# Mutating a minibinder against a winged helix DNA-binding domain-containing protein

The target is a winged helix DNA-binding domain-containing protein, or possibly one domain of it.

Target sequence: MTAAAETPEHPVNGLDDIVHQRVRLGILTIAHEARRVEFGYLRAQLQLTAGNLSQHLGVLETAGLVDVEKGYEGKRGRTWVTLTAAGSAALAAEIGRLKQLIARVEQR

Starting binder sequence: SSADLSGFSPEEKASLLMLESLLKNIIRKNITDPNSPAAKLLVKYGRKLKRKSPKAGRYLARLIKRFAKKASPKVSKLIKKIYRKVFFGQ

Predicted starting complex, target first:
Amino acid sequence: MTAAAETPEHPVNGLDDIVHQRVRLGILTIAHEARRVEFGYLRAQLQLTAGNLSQHLGVLETAGLVDVEKGYEGKRGRTWVTLTAAGSAALAAEIGRLKQLIARVEQR
Amino acid sequence: SSADLSGFSPEEKASLLMLESLLKNIIRKNITDPNSPAAKLLVKYGRKLKRKSPKAGRYLARLIKRFAKKASPKVSKLIKKIYRKVFFGQ
């Protein structure tokens, strides 16, 4: 019975439901690369409606993974998104879990 | 407020940072409703962290207590309720 006690936990059990979502992972990676990103840019890059993007940003902001700042550039209203320290750490942990999944698929 | 997290794994650090951010949001937004999304997430992920890492759970306990002390009375009441739900299943 020793084999069952030695089986490591599958990496999928560590995946974060808040971060492991197609759109939200996209938001976090773009914000990581750009350090500060405008709503219109995110909407265009991820090919989303404004409402859908706003909903996903709301989930990330509630979880404390991004800061969403509303303001103006001249007379135009602008919305800016930046990663928090928690957001950067959550993305790094997710990437680590995904690397583990890839390694399992590529092993023979 | 920044605590030394060097003794924690990357997974534990990510969890603790998110939980701290949720606590900050609760105070900043004067959240008093235990059914608010932030309160629900804090309970859910606080329980998950405590189960996976008793060491990180003890750190989380101290963190929640610190935030309860500096919050207004109504917000502190919520934070204390969250503490009970995470650590005593209440």

All structures and binding outcomes here are a model's in silico predictions, not measurements.

## Leu17 to Phe

The binder's Leu17, in helix 1, rests against Ala86 in a target helix. Mutating it to Phe is predicted to be strongly deleterious, and the starting sequence remains the working design. The mutant cannot be placed reliably on the target, so there are no new contacts to read. A rigid aromatic ring may be too bulky where the helices meet.

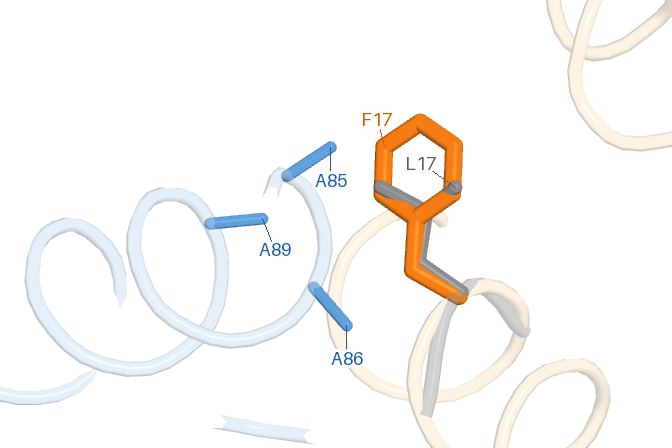
Binder Leu17 to Phe, with the old side chain in gray, the new one in orange and target Ala85, Ala86 and Ala89 in blue. Here and below, any dashes link polar atoms that lie close in one sampled model; the text goes by what most predictions agree on, which may be fewer bonds.

## Tyr45 to Arg

In binder helix 2, Tyr45 lies against Ile18 in a target loop. With Arg in its place, predicted binding is improved, and this mutant becomes the working design. Arg45 forms salt bridges with target Asp16 and Asp17, and the neighboring binder Lys44 gains a bridge to Asp17. The likely benefit is a positive charge facing acidic side chains that Tyr left unpaired.

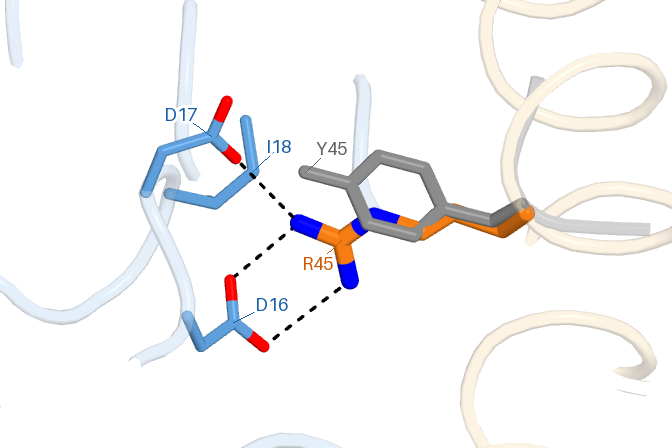
Binder Tyr45 to Arg, beside target Asp16, Asp17 and Ile18.

## Met18 to Val

Binder Met18 extends from helix 1 to target Ala63 and Leu65. Shortening it to Val is expected to reduce affinity, so Met stays. Val only grazes those residues, along with target Ala86 and Ala90. It probably lacks the reach to fill this hydrophobic patch as the long, flexible Met does.

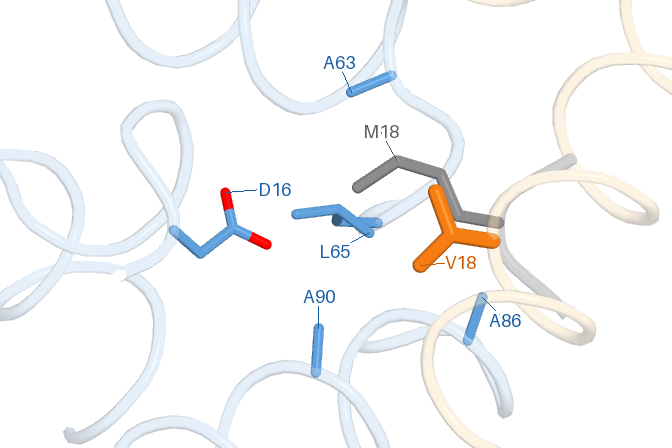
Binder Met18 to Val, with target Asp16, Ala63, Leu65, Ala86 and Ala90.

## Leu41 to Val

This mutation puts Val in place of Leu41, a helix 2 residue that touches target Ala63 in the working design. The modelled interaction gets much weaker, and Leu is kept. Val contacts target Ile18 but gives up Ala63. The shorter side chain may leave a gap, and its branch at the beta carbon, next to the backbone, generally suits a helix less well.

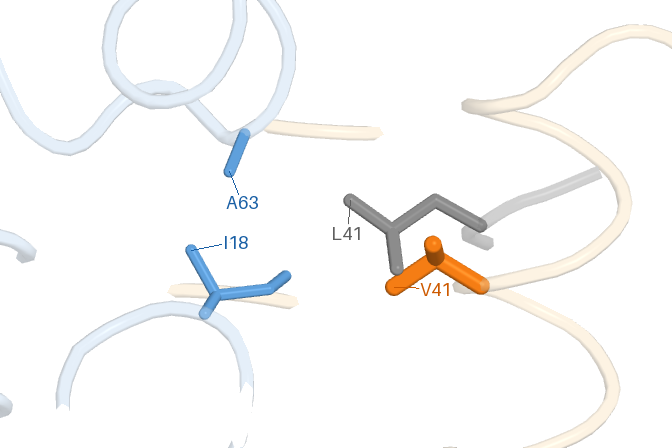
Binder Leu41 to Val, near target Ile18 and Ala63.

## Glu11 to Asp

Glu11, in binder helix 1, makes a salt bridge with target Arg97. Changing it to Asp is predicted to be neutral, and the working design keeps Glu. Asp makes the same bridge despite being a methylene group shorter, which suggests some slack in the geometry of this pair.

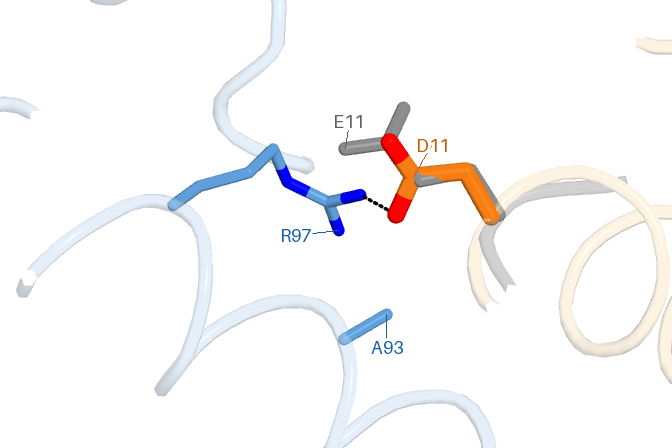
Binder Glu11 to Asp, with target Ala93 and Arg97.

## Leu22 to Tyr

Tyr now replaces binder Leu22, which sits in helix 1 against target Ala63. The mutant is far inferior by the score and is set aside. The model finds no dependable arrangement for the complex, so contacts cannot explain the result. One possibility is that the large ring and its hydroxyl do not fit in the space Leu occupies.

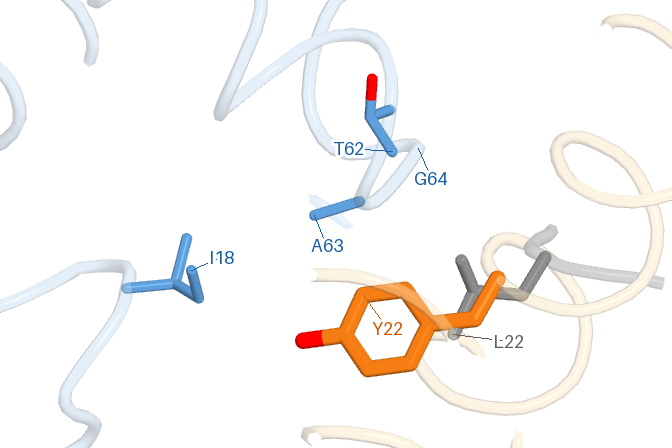
Binder Leu22 to Tyr, with target Ile18, Thr62, Ala63 and Gly64.

## Ala38 to Glu

Ala38, in binder helix 2, only brushes target Thr62. Mutation to Glu is expected to enhance affinity, and it joins Arg45 in the working design. Glu38 settles against Thr62; elsewhere, binder Arg28 gains a salt bridge to target Glu61, and binder Glu11 packs more closely with target Arg97. Glu38 makes no salt bridge to the target, so the gain may come from its longer reach or a small shift in how the binder sits.

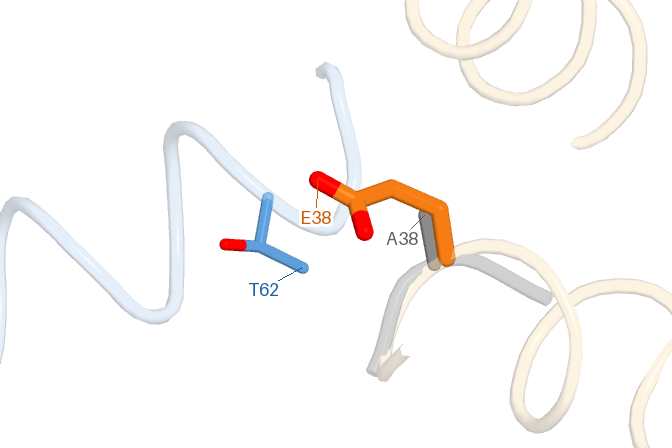
Binder Ala38 to Glu, next to target Thr62.

## Ala14 to Gly

The methyl group of binder Ala14, in helix 1, meets target Ala89, and mutation to Gly removes it. Predicted binding is sharply reduced, so Ala is retained. Gly hardly reaches Ala89, and binder Glu11 loses its packing with target Arg97. The cost probably combines a lost close contact with the backbone flexibility of Gly, which tends to destabilize helices.

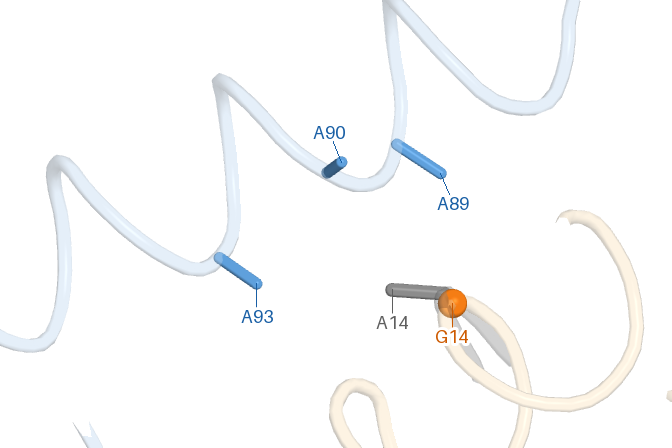
Binder Ala14 to Gly, facing target Ala89, Ala90 and Ala93.

## Arg45 to Phe

Binder Arg45, paired with target Asp16 and Asp17, is changed to Phe. The modelled interaction gets weaker, and Arg stays. The ring lies against target Ile18, much as the original Tyr did, and the salt bridges from this position disappear. Hydrophobic contact alone seems a poor trade for charge pairing at this loop.

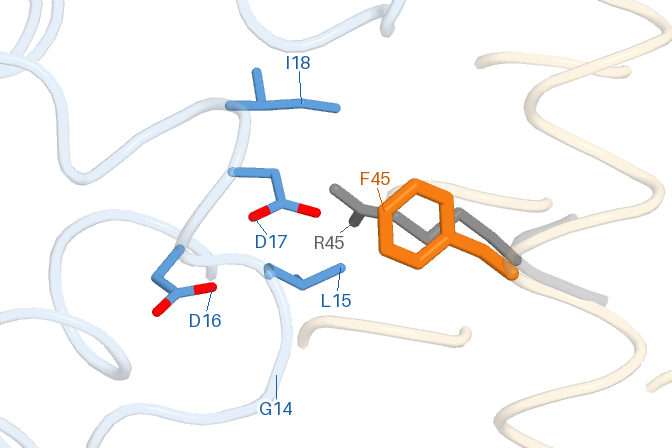
Binder Arg45 to Phe, along target Gly14, Leu15, Asp16, Asp17 and Ile18.

## Ser21 to Thr

Ser21, in binder helix 1, nestles against target Gly64 and hydrogen bonds to its backbone. Substituting Thr is predicted to be deleterious, and the mutation is dropped. Thr still touches Gly64 but loses the hydrogen bond. Target Glu61 also loses its backbone hydrogen bond with binder Asn25 and its salt bridges with binder Arg28 and Lys29. The added methyl may turn the hydroxyl away and nudge this stretch of helix off the target.

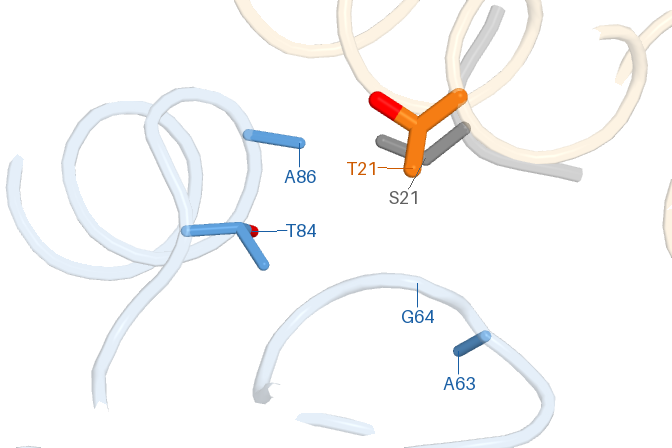
Binder Ser21 to Thr, with target Ala63, Gly64, Thr84 and Ala86.

## Arg45 to Leu

Here Leu replaces binder Arg45, the partner of target Asp16 and Asp17. This is expected to reduce affinity greatly, and the working design is unchanged. Leu makes no lasting contact with the target. It offers neither the charge of Arg nor the Ile18 contact of the aromatic residues, which may explain why it fares worse than Phe.

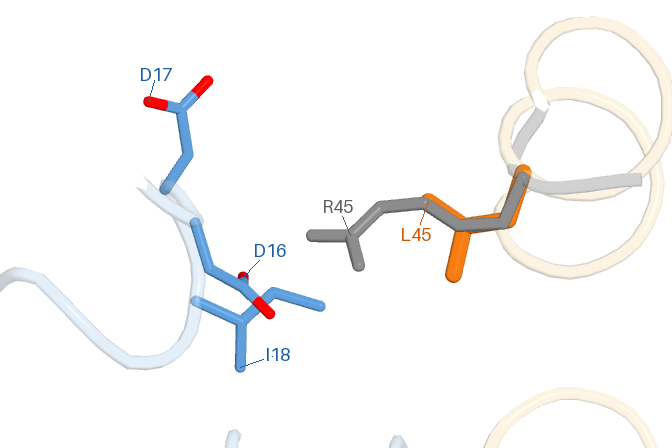
Binder Arg45 to Leu, beside target Asp16, Asp17 and Ile18.

## Arg45 to Lys

Mutating binder Arg45 to Lys presents a different positive group to its partners, target Asp16 and Asp17. The mutant is inferior by the score, so Arg is kept. Lys bridges to Asp16 but not to Asp17. Charge is apparently only part of the requirement: the broad guanidinium group of Arg can span neighboring carboxylates more readily than the compact amine of Lys.

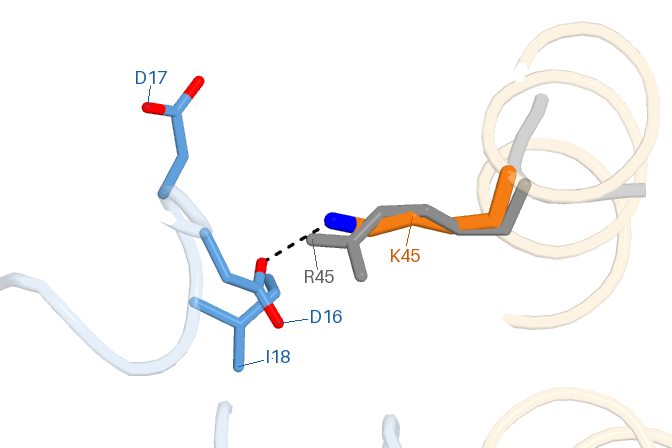
Binder Arg45 to Lys, near target Asp16, Asp17 and Ile18.

## Ala14 to Met

Binder Ala14, in contact with target Ala89, is enlarged to Met. The mutation is predicted to be highly deleterious and is not carried forward. Met touches target Ala90 as well as Ala89, while binder Glu11 loses its packing with target Arg97. The extra bulk may wedge the helices apart. Taken with the Gly mutant, this suggests a space that fits about a methyl group.

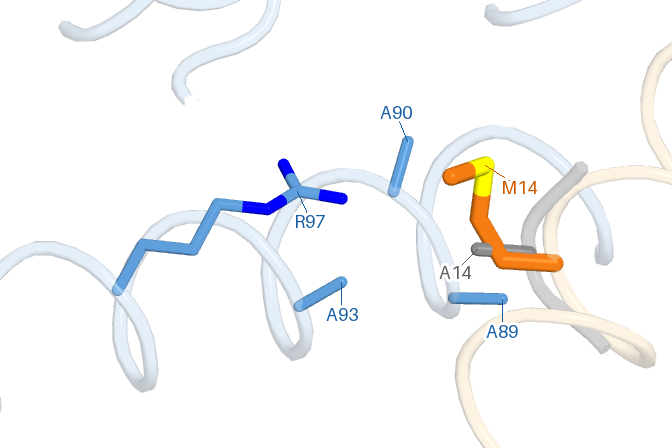
Binder Ala14 to Met, facing target Ala89, Ala90, Ala93 and Arg97.

## Glu11 to Asp alongside Glu38

Asp is tried again at binder position 11, where Glu now lies against target Arg97 as well as forming a salt bridge with it. Predicted binding is essentially unchanged, and Glu remains. Asp preserves the bridge without the packing, so that packing probably adds little. By extension, its loss is unlikely to explain the Ala14 results.

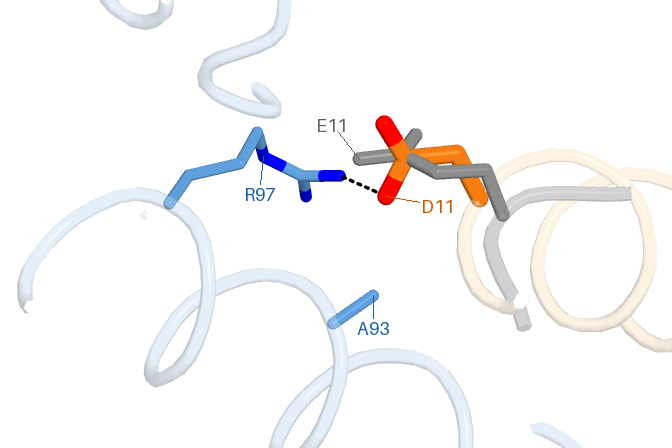
Binder Glu11 to Asp, near target Ala93 and Arg97.

## Leu22 to Ile

Binder Leu22, which contacts target Ala63, is exchanged for its isomer Ile. This is predicted to be beneficial, and Ile22 enters the working design with Glu38 and Arg45. Ile also contacts Ala63, while the salt bridge from binder Arg28 to target Glu61 is lost. These contacts do not explain the gain, though the different branching may fit the surface more snugly without adding the bulk of Tyr.

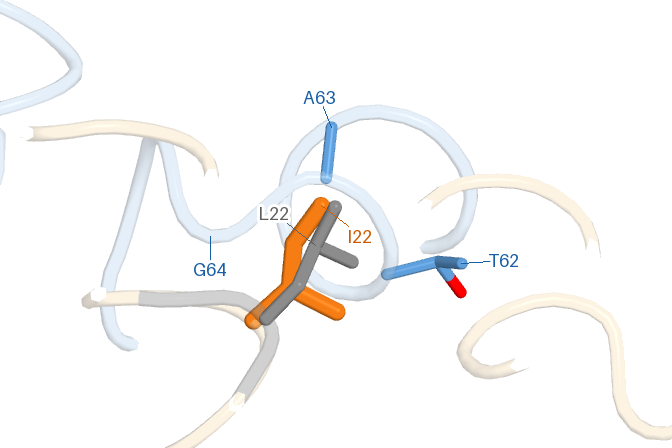
Binder Leu22 to Ile, with target Thr62, Ala63 and Gly64.

## Met18 to Arg

Arg takes the place of binder Met18, which lies across target Ala63 and Leu65. The modelled interaction gets far weaker, and Met is retained. The new Arg touches Leu65 and forms a salt bridge with target Asp16, but the Ala63 contact is gone and binder Arg45 loses its bridge to target Asp17. A charge in this hydrophobic patch is probably costly, and it may also disturb the existing pairing at the acidic loop.

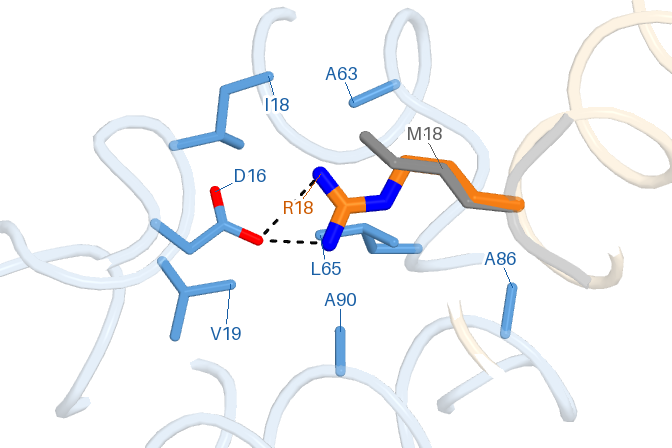
Binder Met18 to Arg, among target residues including Asp16, Ile18, Ala63 and Leu65.

## Glu11 to Asp alongside Ile22

With Ile22 in place, binder Glu11 still pairs with target Arg97 and is again mutated to Asp. The mutant is about level by the score, so the working design stays as it is. The salt bridge survives, as before, reinforcing the inference that the length of this acidic side chain matters little.

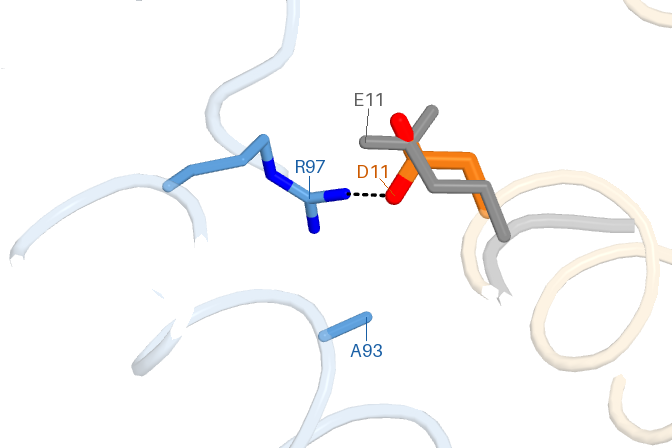
Binder Glu11 to Asp, opposite target Ala93 and Arg97.

## Pro37 to Thr

Pro37, in binder helix 2, leans on target Thr62. When it becomes Thr, predicted binding is reduced, so Pro stays. The new residue still touches Thr62, and binder Arg28 regains its salt bridge to target Glu61, so the contacts leave the decline unexplained. The rigid Pro ring may help hold the local backbone in a suitable shape.

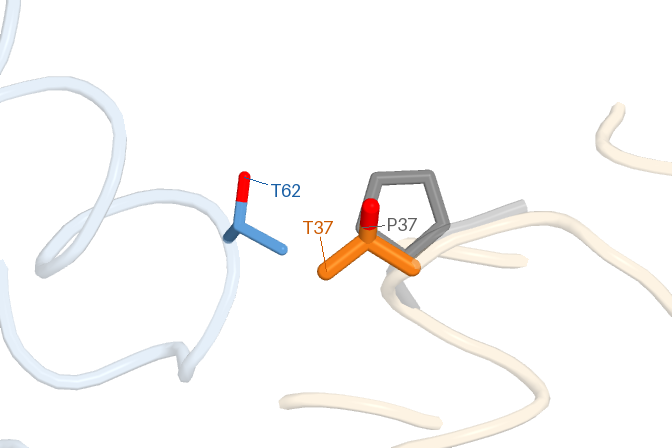
Binder Pro37 to Thr, next to target Thr62.

## Glu11 to Gln

Changing binder Glu11 to Gln keeps its size but removes the charge that pairs with target Arg97. The mutation is predicted to be neutral and is not adopted. Gln makes only glancing contact with target Ala93 and Arg97. Since the salt bridge disappears at no clear cost, it probably contributes little, as is common for charge pairs exposed to water.

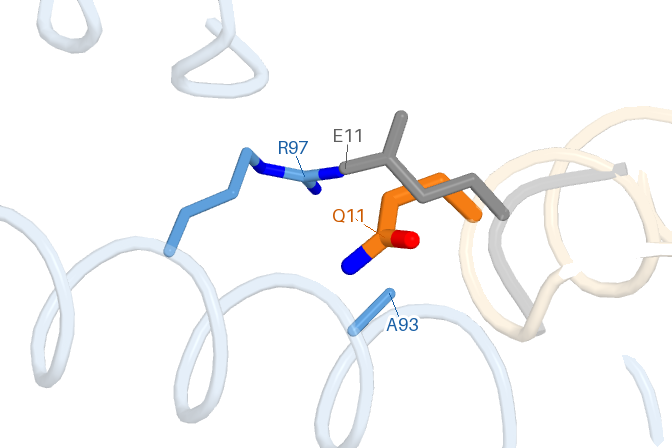
Binder Glu11 to Gln, with target Ala93 and Arg97.

## The final design

The best design combines Tyr45 to Arg, Ala38 to Glu and Leu22 to Ile. Its predicted binding is greatly improved over the starting design, and its interface is modelled with confidence.

Final binder sequence: SSADLSGFSPEEKASLLMLESILKNIIRKNITDPNSPEAKLLVKRGRKLKRKSPKAGRYLARLIKRFAKKASPKVSKLIKKIYRKVFFGQ

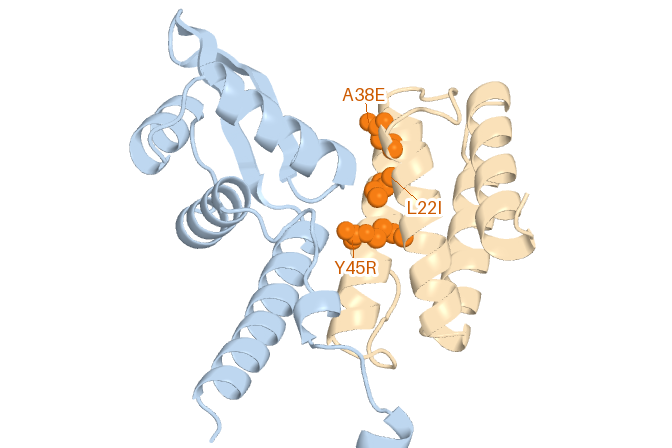
The final complex, with the target in pale blue, the binder in pale orange and the mutated side chains Ile22, Glu38 and Arg45 as orange spheres.

## What this target wants from a binder

The predictions favor closely fitted nonpolar side chains against the target's alanine-rich surface. On binder helix 1, that means a small Ala14 opposite target Ala89, Leu17 on target Ala86, a long, uncharged Met18 across target Ala63 and Leu65, and Ile22 on target Ala63. From helix 2, Leu41 covers target Ile18 and Ala63.

Among polar contacts, the predictions favor Arg at binder position 45, where it engages target Asp16 and Asp17 and, in the final design, also touches Ile18. Lys, Tyr, Phe and especially Leu serve less well. The small binder Ser21 hydrogen bonds to the backbone of target Gly64, and binder Asn25 does so at target Glu61, although Asn25 is untested by mutation. Binder Pro37 and Glu38 are the preferred neighbors of target Thr62.

The changes to avoid, by these predictions, are added bulk at binder positions 14, 17, 21 and 22, shorter side chains at 14, 18 and 41, and Arg at 18. Salt bridges appear to differ in worth: binder position 11 accepts Glu, Asp or Gln, and the bridge from binder Arg28 to target Glu61 does not track the outcomes. The predictions favor a snug hydrophobic center, with Arg45 reaching the target's acidic loop beside it.